Supplementary note: redesign of a three-helix minibinder against a MarR family transcriptional regulator

The site addressed here poses a mixed chemical problem. Its centre is a helical surface of alanine, leucine and proline, shallow and greasy, which offers little to grip except close packing. Around it lie several arginines, a few glutamates and some exposed backbone groups, all of which lose water when a partner covers them. A binder must therefore fill the nonpolar centre without clashing and give the charged and polar rim suitable partners. The target is a DNA-binding MarR family transcriptional regulator from Hyphomicrobiales, and the binder is a minibinder of 84 residues. The structures and binding effects described below were all computed, not measured; plausible as they may be, they remain predictions.

Target sequence: MIEKAAESEAAKEDWPLLERPGFLARRLHQIHVSLFAERCAEFRITPLQYSLLSALSELGEADQTRLARAVAIDRTTTTGALKRLEVRGLLRRVTSDRDRRSQACRMTPAGAALLAAMEAAARSAHEATVEPLNPEEQATLIGLMKRAVAAHEDRLVSGMPST

Starting binder sequence: MARKKPSPKERRYIEQLRRVARNVSDPKEAFRQALAIFDSAIEDLGIGDGDQPSDEFMREFFEIAEVAARSSPYFRRLLRRRRR

Here is the predicted structure of the unmutated complex.
Amino acid sequence: MIEKAAESEAAKEDWPLLERPGFLARRLHQIHVSLFAERCAEFRITPLQYSLLSALSELGEADQTRLARAVAIDRTTTTGALKRLEVRGLLRRVTSDRDRRSQACRMTPAGAALLAAMEAAARSAHEATVEPLNPEEQATLIGLMKRAVAAHEDRLVSGMPST
Amino acid sequence: MARKKPSPKERRYIEQLRRVARNVSDPKEAFRQALAIFDSAIEDLGIGDGDQPSDEFMREFFEIAEVAARSSPYFRRLLRRRRR
Repeated sequence: MIEKAAESEAAKEDWPLLERPGFLARRLHQIHVSLFAERCAEFRITPLQYSLLSALSELGEADQTRLARAVAIDRTTTTGALKRLEVRGLLRRVTSDRDRRSQACRMTPAGAALLAAMEAAARSAHEATVEPLNPEEQATLIGLMKRAVAAHEDRLVSGMPST
Repeated sequence: MARKKPSPKERRYIEQLRRVARNVSDPKEAFRQALAIFDSAIEDLGIGDGDQPSDEFMREFFEIAEVAARSSPYFRRLLRRRRR
């Protein structure tokens, strides 16, 4: 009886937002952005800007297209973030050895100092994002997210903005 | 770009950077203070997107940053890739 009534009501909303992986991922990301802003406030660096500097430290030298792909964000948003980092002296533009039509970016010593200075705060923001879960649950969540993302790698490459 | 000479107002920020470099012995703390000075200077001087403080300001800022960066693994990557 009760099960039948709940079934009838659920048939009208048989896939609520809170059961959708895409909605949950967006909500978790929004929570992370909020925590990052709070814990890294003194640096005036967004999660995207932090990711761009981190990617650049790993790549050494990279143009805007390569950086946008590395941080999984559209080209226009990436270009704006790189300009703001450049104005603060955290990266600079260089003529690329590979493609002289496209300016590459390199991290400056100030960028390296910034990454070192904010590493603890940035880690704290990531830890806080998943803190309500115990350590085993955190490891499981991260592992499952990595598997899901890896299975769709081709979609990330083909779905990312170009030109 | 034309030579960028500091205004009288900007010279106060440059002196703040020099005081940090002289008086703050912990390189990480010196860099944190230098960042705060940079942000204050940008706001107070009305420096817009795509522009920077004077060359003298940037030199003083980068000197503090280099000291702080020397122990950073990110700085050591920089040195290995393009050092000359």

In the starting model, binder helix 2 laid Phe31 on target Ala113 and Leu114, and its Arg32 and Asp39 formed salt bridges with target Glu42 and with target Arg44 and Arg88. Helices 3 and 4 covered the alanine and proline surface, and the loop residue Gln52 reached the target backbone. This design was the first baseline. Each round below was compared with the baseline of the moment.

The first round combined the mutations Tyr74→Asp/Phe75→Arg, both in binder helix 4. Their predicted effect on binding was strongly negative, and the baseline stood. Tyr74 had packed on target Ala112, Leu115 and Ala116, and Phe75 on target Pro109. The model found no reliable placement for the double mutant, so its new contacts are unknown. A likely reason is that two charged side chains replaced aromatic ones over a nonpolar surface.

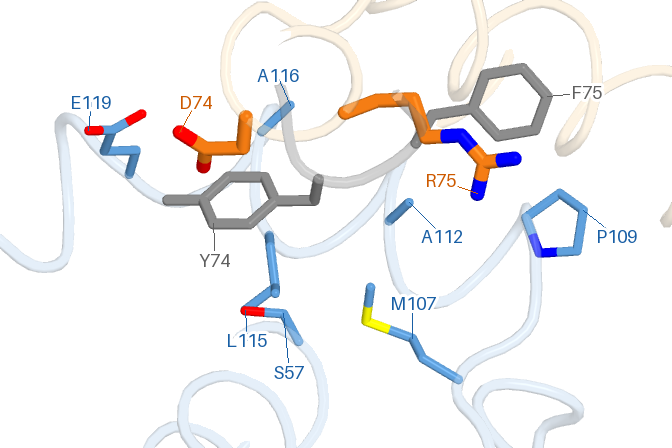
Binder mutations Tyr74→Asp and Phe75→Arg, laid onto the earlier pose, with the old side chains in gray, the new ones in orange and target residues including Pro109, Ala112, Leu115 and Ala116 in blue. Here and below, any dashes link polar atoms that lie close in one sampled model; only those that persist from model to model count as bonds in the text.

The second round paired Ala69→Ser in helix 3 with Tyr74→Gly in helix 4. Together they were predicted to weaken binding greatly, so the baseline was kept. Ala69 had sat against target Pro109, while Tyr74 covered target Ala112, Leu115 and Ala116. No dependable pose emerged. Glycine has no side chain with which to replace the tyrosine's packing, which may account for much of the loss, though the serine was not tested apart from it.

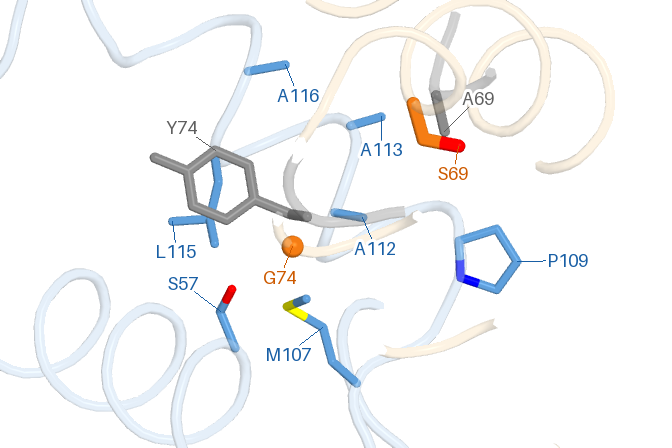
Binder mutations Ala69→Ser and Tyr74→Gly beside target Pro109, Ala112, Leu115 and Ala116.

The third round changed three neighbours in the loop between helices 2 and 3: Asp51→Ser/Gln52→Gly/Pro53→Leu. The baseline was predicted to remain much the better binder of the target. Gln52 had been the main contact here, with its side chain hydrogen-bonded to the backbone of target Glu86 and Val87 and packed on Val87. Asp51 had only grazed Val87, and Pro53 had no lasting contact. The triple mutant could not be placed with confidence. Glycine cannot supply the glutamine's side-chain hydrogen bonds, a probable part of the cause.

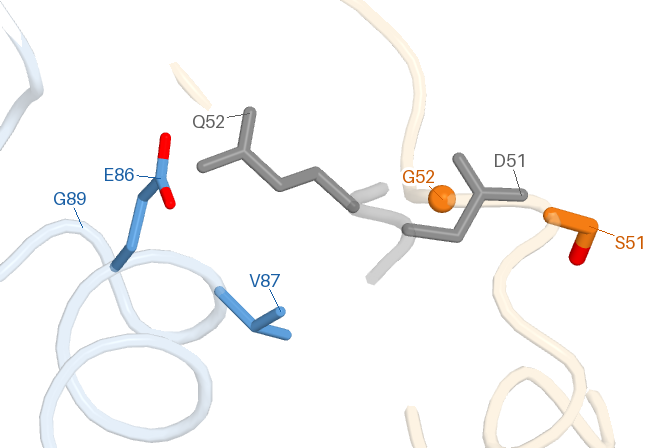
Binder mutations Asp51→Ser and Gln52→Gly, laid onto the earlier pose, near target Glu86, Val87 and Gly89.

The fourth round joined Phe38→Glu in helix 2, Gln52→Leu in the loop and Ala65→Leu in helix 3. The predicted effect on binding was negative, and large; the baseline did not change. Phe38 had packed on target Arg88, Gln52 had held the backbone of target Glu86 and Val87, and Ala65 had lain against target Ala110. The modelled complex was too uncertain to read. Leucine at position 52 keeps some bulk but cannot hydrogen-bond through its side chain, which may have contributed; the three changes cannot be separated.

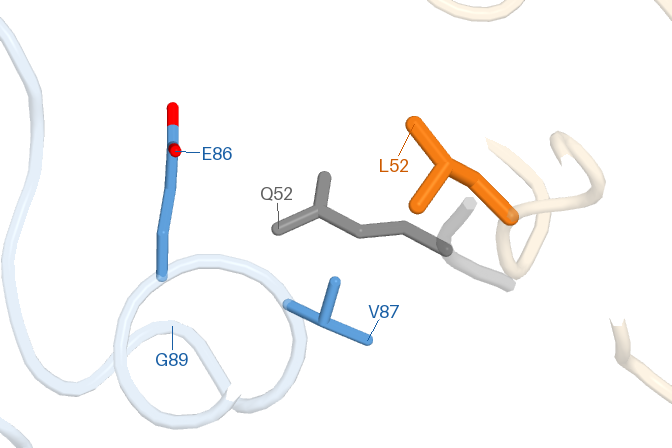
Binder mutation Gln52→Leu, laid onto the earlier pose, near target Glu86, Val87 and Gly89.

The fifth round tested Leu35→Tyr in helix 2 with Ala69→Phe in helix 3. The pair was predicted to weaken binding, by a clear but not extreme margin, and the baseline was retained. This time the pose was readable. Leu35 had made only marginal contact with target Phe43, Arg88 and Leu114; Tyr35 packed on Phe43 and Leu114 and hydrogen-bonded to Arg88 and to the backbone of Phe43. Phe69 reached target Pro109 and Ala112. Elsewhere, however, Gln52 lost its hydrogen bond to the Glu86 backbone and Ser72 lost its own to the Ala112 backbone. Those losses may have outweighed the gains, although the contacts do not settle the matter.

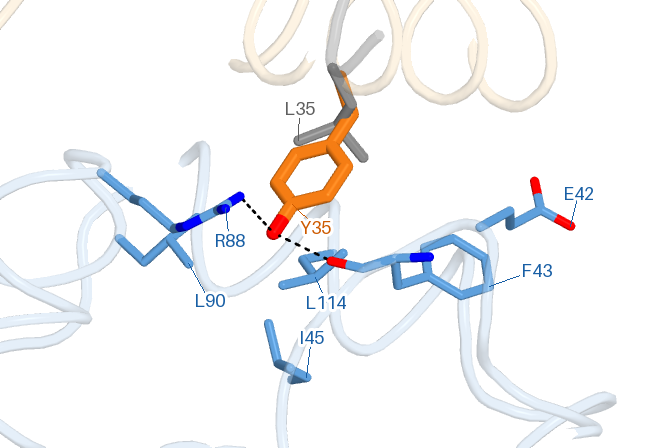
Binder mutation Leu35→Tyr among target Phe43, Arg88, Leu90 and Leu114.

The sixth round combined Phe62→Asp in helix 3 with Arg81→Ser/Arg82→Leu in helix 4. Had it gone ahead, the baseline would still have been the better predicted binder, by a plain margin. Phe62 had packed on target Gly89 and Ala110. Arg81 had hydrogen-bonded to the backbone of target Glu58 and packed on Glu58 and Gly60, while Arg82 merely approached target Arg106. The mutant's pose was not trustworthy. A charged aspartate is a poor substitute for a phenylalanine in nonpolar packing, and serine is much shorter than arginine; either could have mattered.

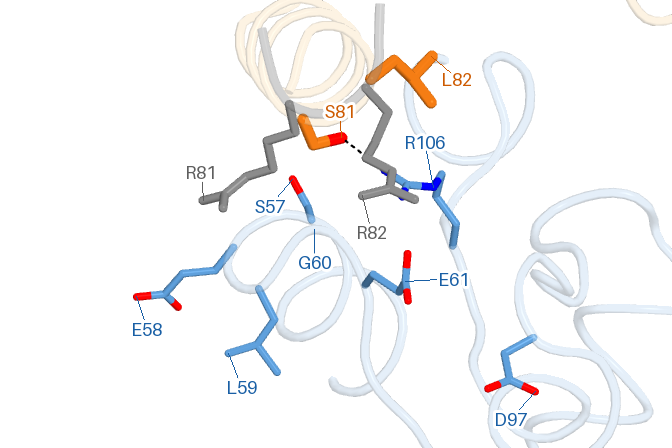
Binder mutations Arg81→Ser and Arg82→Leu near target Glu58, Gly60 and Arg106.

The seventh round brought together Gln52→Val in the loop and Tyr74→Leu in helix 4. Their predicted effect on binding was strongly negative, leaving the baseline in place. Gln52 had contributed hydrogen bonds to the backbone of target Glu86 and Val87, and Tyr74 its packing on target Ala112, Leu115 and Ala116. No firm pose was obtained. Both replacements are nonpolar, so greasiness alone apparently did not compensate for the lost amide and the lost aromatic ring, though the round does not say which counted more.

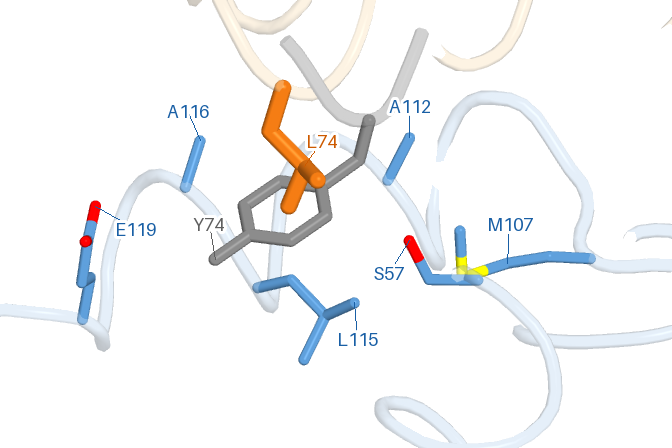
Binder mutation Tyr74→Leu beside target Ala112, Leu115, Ala116 and Glu119.

The eighth round paired Ser72→Arg, in the loop before helix 4, with Arg81→Met within that helix. Binding was predicted to be much weaker, and the baseline was unchanged. Ser72 had hydrogen-bonded to the backbone of target Ala112, and Arg81 to that of target Glu58. The model gave no clear view of the mutant interface. Methionine is long enough to pack but has no charge and no hydrogen to donate, a plausible reason for part of the loss.

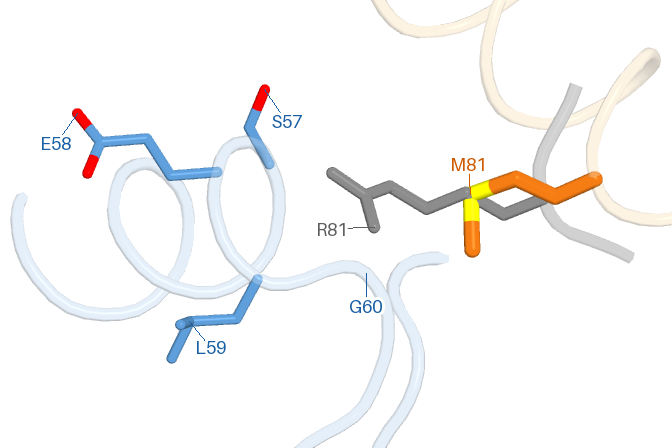
Binder mutation Arg81→Met near target Glu58, Leu59 and Gly60.

The ninth round set Arg32→Ser in helix 2 beside Ala65→Val in helix 3. Against this pair the baseline was predicted to be by far the better binder, and it was kept. Arg32 had formed a salt bridge with target Glu42, and Ala65 had packed on target Ala110. The new arrangement could not be modelled reliably. Serine is uncharged and cannot keep the salt bridge, which probably hurt; the extra bulk of valine may also have done so.

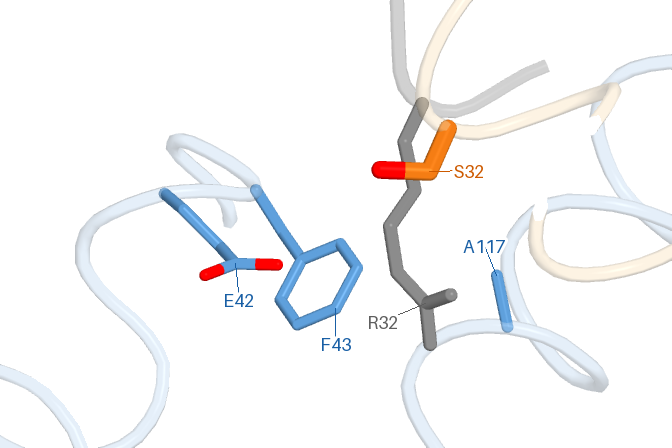
Binder mutation Arg32→Ser near target Glu42, Phe43 and Ala117.

The tenth round made three changes: Leu35→Ile in helix 2, Glu66→Pro in helix 3 and Arg81→Lys in helix 4. The predicted effect on binding was negative and large, so the baseline held. Leu35 and Glu66 had made only slight contact, the latter with target Pro109, while Arg81 held the Glu58 backbone. The mutant had no dependable pose. Proline commonly disrupts a helix, so Glu66→Pro is the likeliest culprit, and the round says little about isoleucine or lysine on their own.

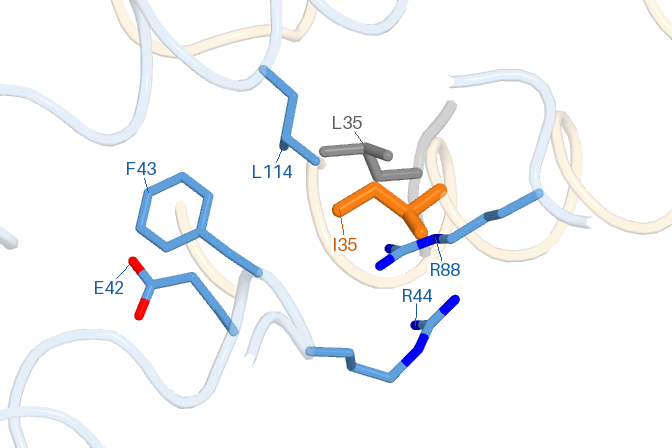
Binder mutation Leu35→Ile among target Phe43, Arg44, Arg88 and Leu114.

The eleventh round combined Ala69→His in helix 3 with Arg82→Lys in helix 4. Together they were predicted to weaken binding severely, and the baseline remained. Ala69 had packed on target Pro109, and Arg82 had lain at the margin near target Arg106. The interface could not be resolved with confidence. Since lysine preserves the positive charge at position 82, the larger, more polar histidine is the more probable source of trouble, but this was not isolated.

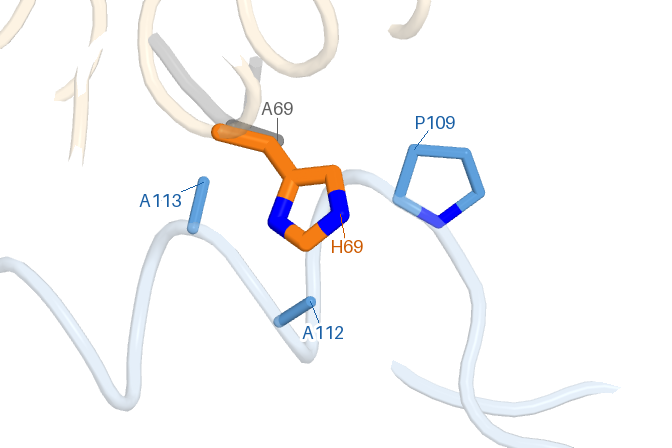
Binder mutation Ala69→His near target Pro109, Ala112 and Ala113.

The twelfth round tested Asp39→Tyr in helix 2 together with Arg82→Ser in helix 4. The baseline was predicted to stay well ahead as a binder of the target. Asp39 had formed salt bridges with target Arg44 and Arg88, whereas Arg82 had only brushed target Arg106. No credible placement of the mutant was found. Tyrosine carries no negative charge to pair with the two arginines, and its bulk is also much greater; either may explain the result.

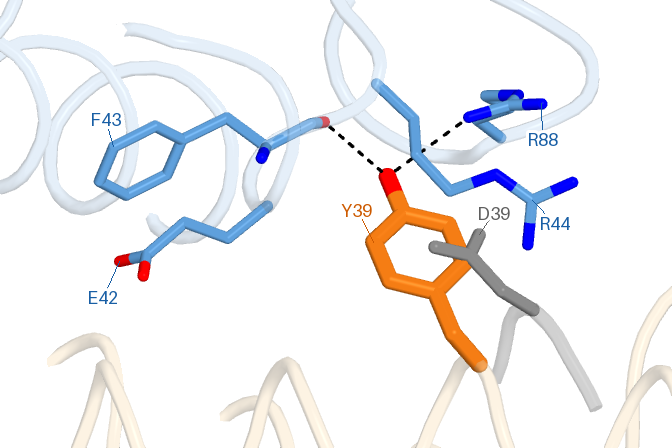
Binder mutation Asp39→Tyr near target Glu42, Phe43, Arg44 and Arg88.

The thirteenth round joined Phe31→Gly in helix 2 and Ala65→Arg in helix 3. Their predicted effect on binding was strongly negative, and the baseline was not replaced. Phe31 had packed on target Ala113 and Leu114, and Ala65 on target Ala110. The mutant pose was too doubtful to interpret. The pair removed a large aromatic group and put a long charged one where a small nonpolar one had been, a combination poorly suited to this greasy patch.

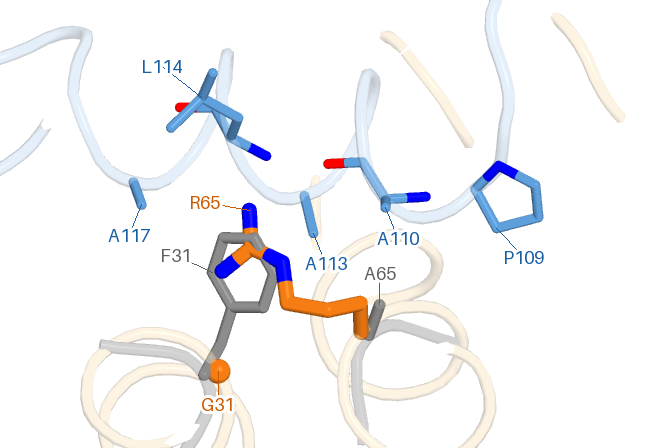
Binder mutations Phe31→Gly and Ala65→Arg, laid onto the earlier pose, near target Ala110, Ala113 and Leu114.

The fourteenth round paired Leu35→Phe with Ser40→Ala, both in helix 2. The two were predicted to strengthen binding clearly, and both were carried into a new baseline. Leu35 had barely met the target; Phe35 packed on target Phe43, Arg88, Leu90 and Leu114. Position 40 had no steady contact before or after. Binder Phe75 also gained packing on target Ala112. The broader nonpolar contact of the phenylalanine is the natural explanation, though Ser40→Ala was not tested separately.

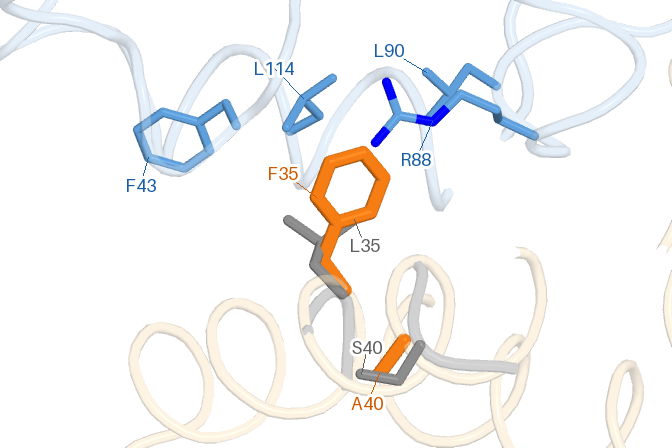
Binder mutations Leu35→Phe and Ser40→Ala, with target Phe43, Arg88, Leu90 and Leu114.

The fifteenth round changed that new residue, Phe35→Arg in helix 2, along with Leu78→Phe in helix 4. If adopted, the pair was predicted to leave a far poorer binder than the baseline, which therefore stood. Phe35 had been packed on target Phe43, Arg88, Leu90 and Leu114, and Leu78 on target Met107. No reliable pose was returned. An arginine at position 35 would bring positive charge towards target Arg88, a probable source of repulsion, while the part played by Phe78 is unknown.

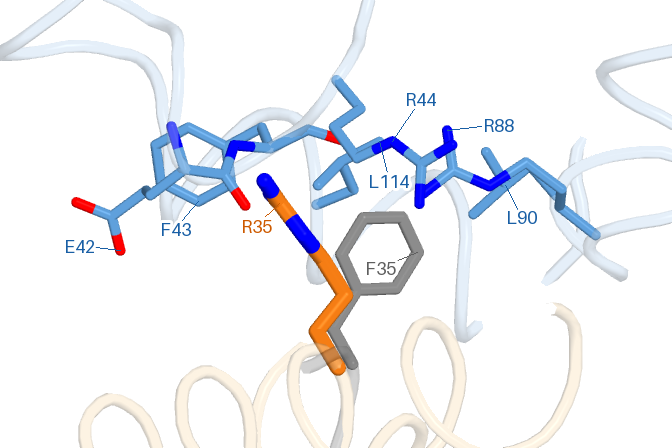
Binder mutation Phe35→Arg, laid onto the earlier pose, among target Phe43, Arg88, Leu90 and Leu114.

The sixteenth round combined Asp39→Gln in helix 2 with Pro73→Lys at the start of helix 4. The predicted effect on binding was positive, by a clear margin, and both mutations entered the baseline. Asp39 had made a salt bridge with target Arg88 and packed on target Arg44; Gln39 hydrogen-bonded to Arg88 and to the backbone of target Phe43. Pro73 had touched nothing steadily, whereas Lys73 formed a salt bridge with target Glu119, despite lying near the like charge of target Arg123. Ser72 lost its contacts with target Ala112, as did Phe75. The new polar contacts appear to have more than repaid this, but their shares cannot be divided.

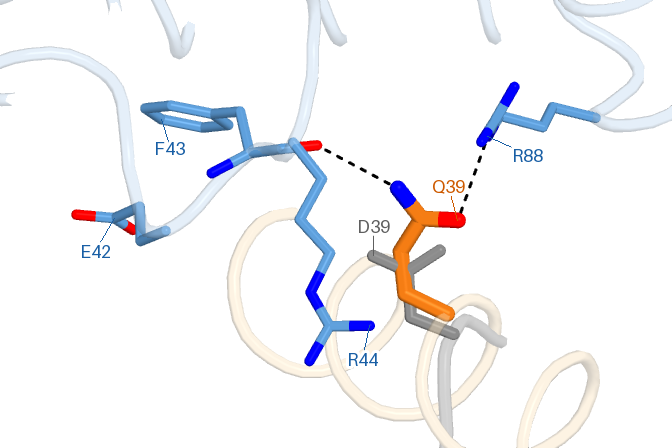
Binder mutation Asp39→Gln near target Glu42, Phe43, Arg44 and Arg88.

The seventeenth round made three mutations: Phe38→Ile in helix 2 and Asp55→Ser/Phe61→Tyr in helix 3. They were predicted to strengthen binding plainly, and all three were carried forward. Ile38 still packed on target Arg88, as Phe38 had. Tyr61 kept the packing of Phe61 on target Ala110 and added a hydrogen bond to the backbone of target Arg88. Position 55 had no steady contact in either design. Around them, Phe31 gained packing on target Ala110, Ile42 on target Val87 and Asp49 on target Lys83. The added hydroxyl of Tyr61 offers one plausible reason, not an isolated one.

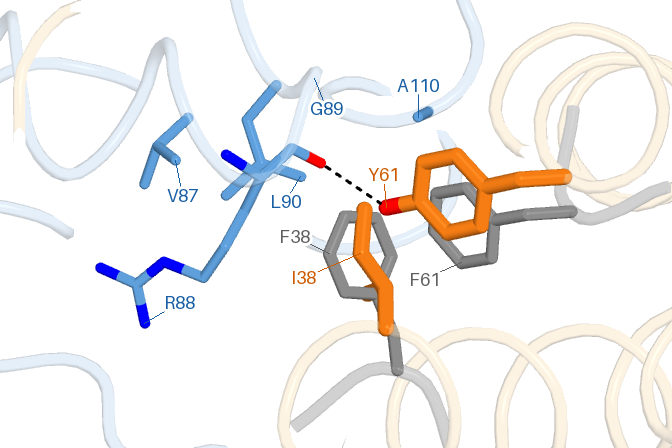
Binder mutations Phe38→Ile and Phe61→Tyr near target Val87, Arg88, Gly89 and Ala110.

The eighteenth round tested Phe31→Ile in helix 2 with Tyr74→Thr in helix 4. This pair was predicted to weaken binding greatly, and the baseline was left as it was. Phe31 had packed on target Ala110, Ala113 and Leu114; Tyr74 had covered target Ala112, Leu115 and Ala116 and hydrogen-bonded to target Glu119. The mutant could not be placed reliably. Both changes replaced an aromatic side chain with a smaller one, which probably cost packing.

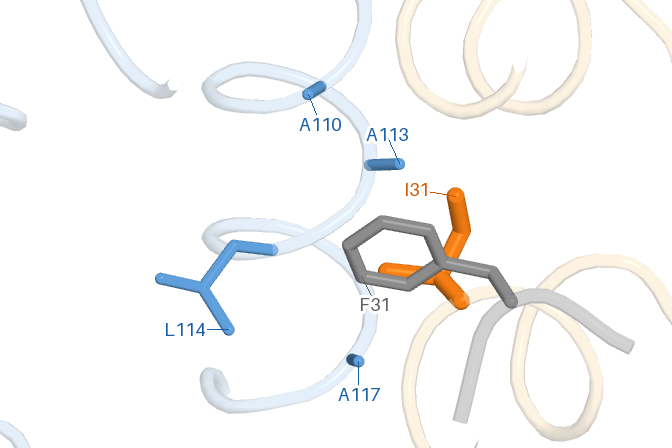
Binder mutation Phe31→Ile, laid onto the earlier pose, near target Ala110, Ala113 and Leu114.

The best design overall was therefore the baseline set in the seventeenth round, carrying Leu35→Phe, Phe38→Ile, Asp39→Gln, Ser40→Ala, Asp55→Ser, Phe61→Tyr and Pro73→Lys. It was predicted to bind far better than the starting design, with a confidently modelled interface.

Final binder sequence: MARKKPSPKERRYIEQLRRVARNVSDPKEAFRQAFAIIQAAIEDLGIGDGDQPSSEFMREYFEIAEVAARSSKYFRRLLRRRRR

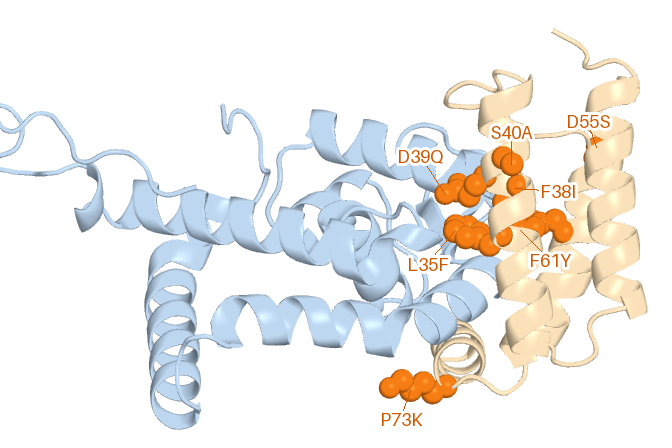
The whole final complex, with the target in pale blue, the binder in pale orange and the side chains that differ from the start as orange spheres.

Taken together, the predictions favored a binder that keeps aromatic side chains over the nonpolar centre of this target. Phe31 covered target Ala110, Ala113 and Leu114, and Tyr74 covered Ala112, Leu115 and Ala116; every smaller or charged replacement tried there fell in a losing round, always with a partner mutation. Position 35 appeared to want phenylalanine: it came with a gain, whereas tyrosine, isoleucine and arginine all came with losses, in differing company. Ala65 and Ala69 seemed best left small, since none of the larger residues tried at either position accompanied an improvement.

At the rim, the predictions favored matched polar partners. Arg32 paired with target Glu42, Lys73 with target Glu119, and Arg81 with the backbone of target Glu58. Gln52 served the backbone of target Glu86, and glycine, leucine and valine in its place all accompanied large losses. Near target Arg44 and Arg88, glutamine at position 39 was favored over the original aspartate, so a formal negative charge was not essential there. Tyr61 showed that a hydroxyl can be added while aromatic packing is kept. What the predictions advise against is charge over the alanine and proline surface, added bulk where the helices pack closely, proline within a helix, and the loss of side chains that reach the target backbone. Because the mutations were made in groups, these remain leads to be tested one at a time.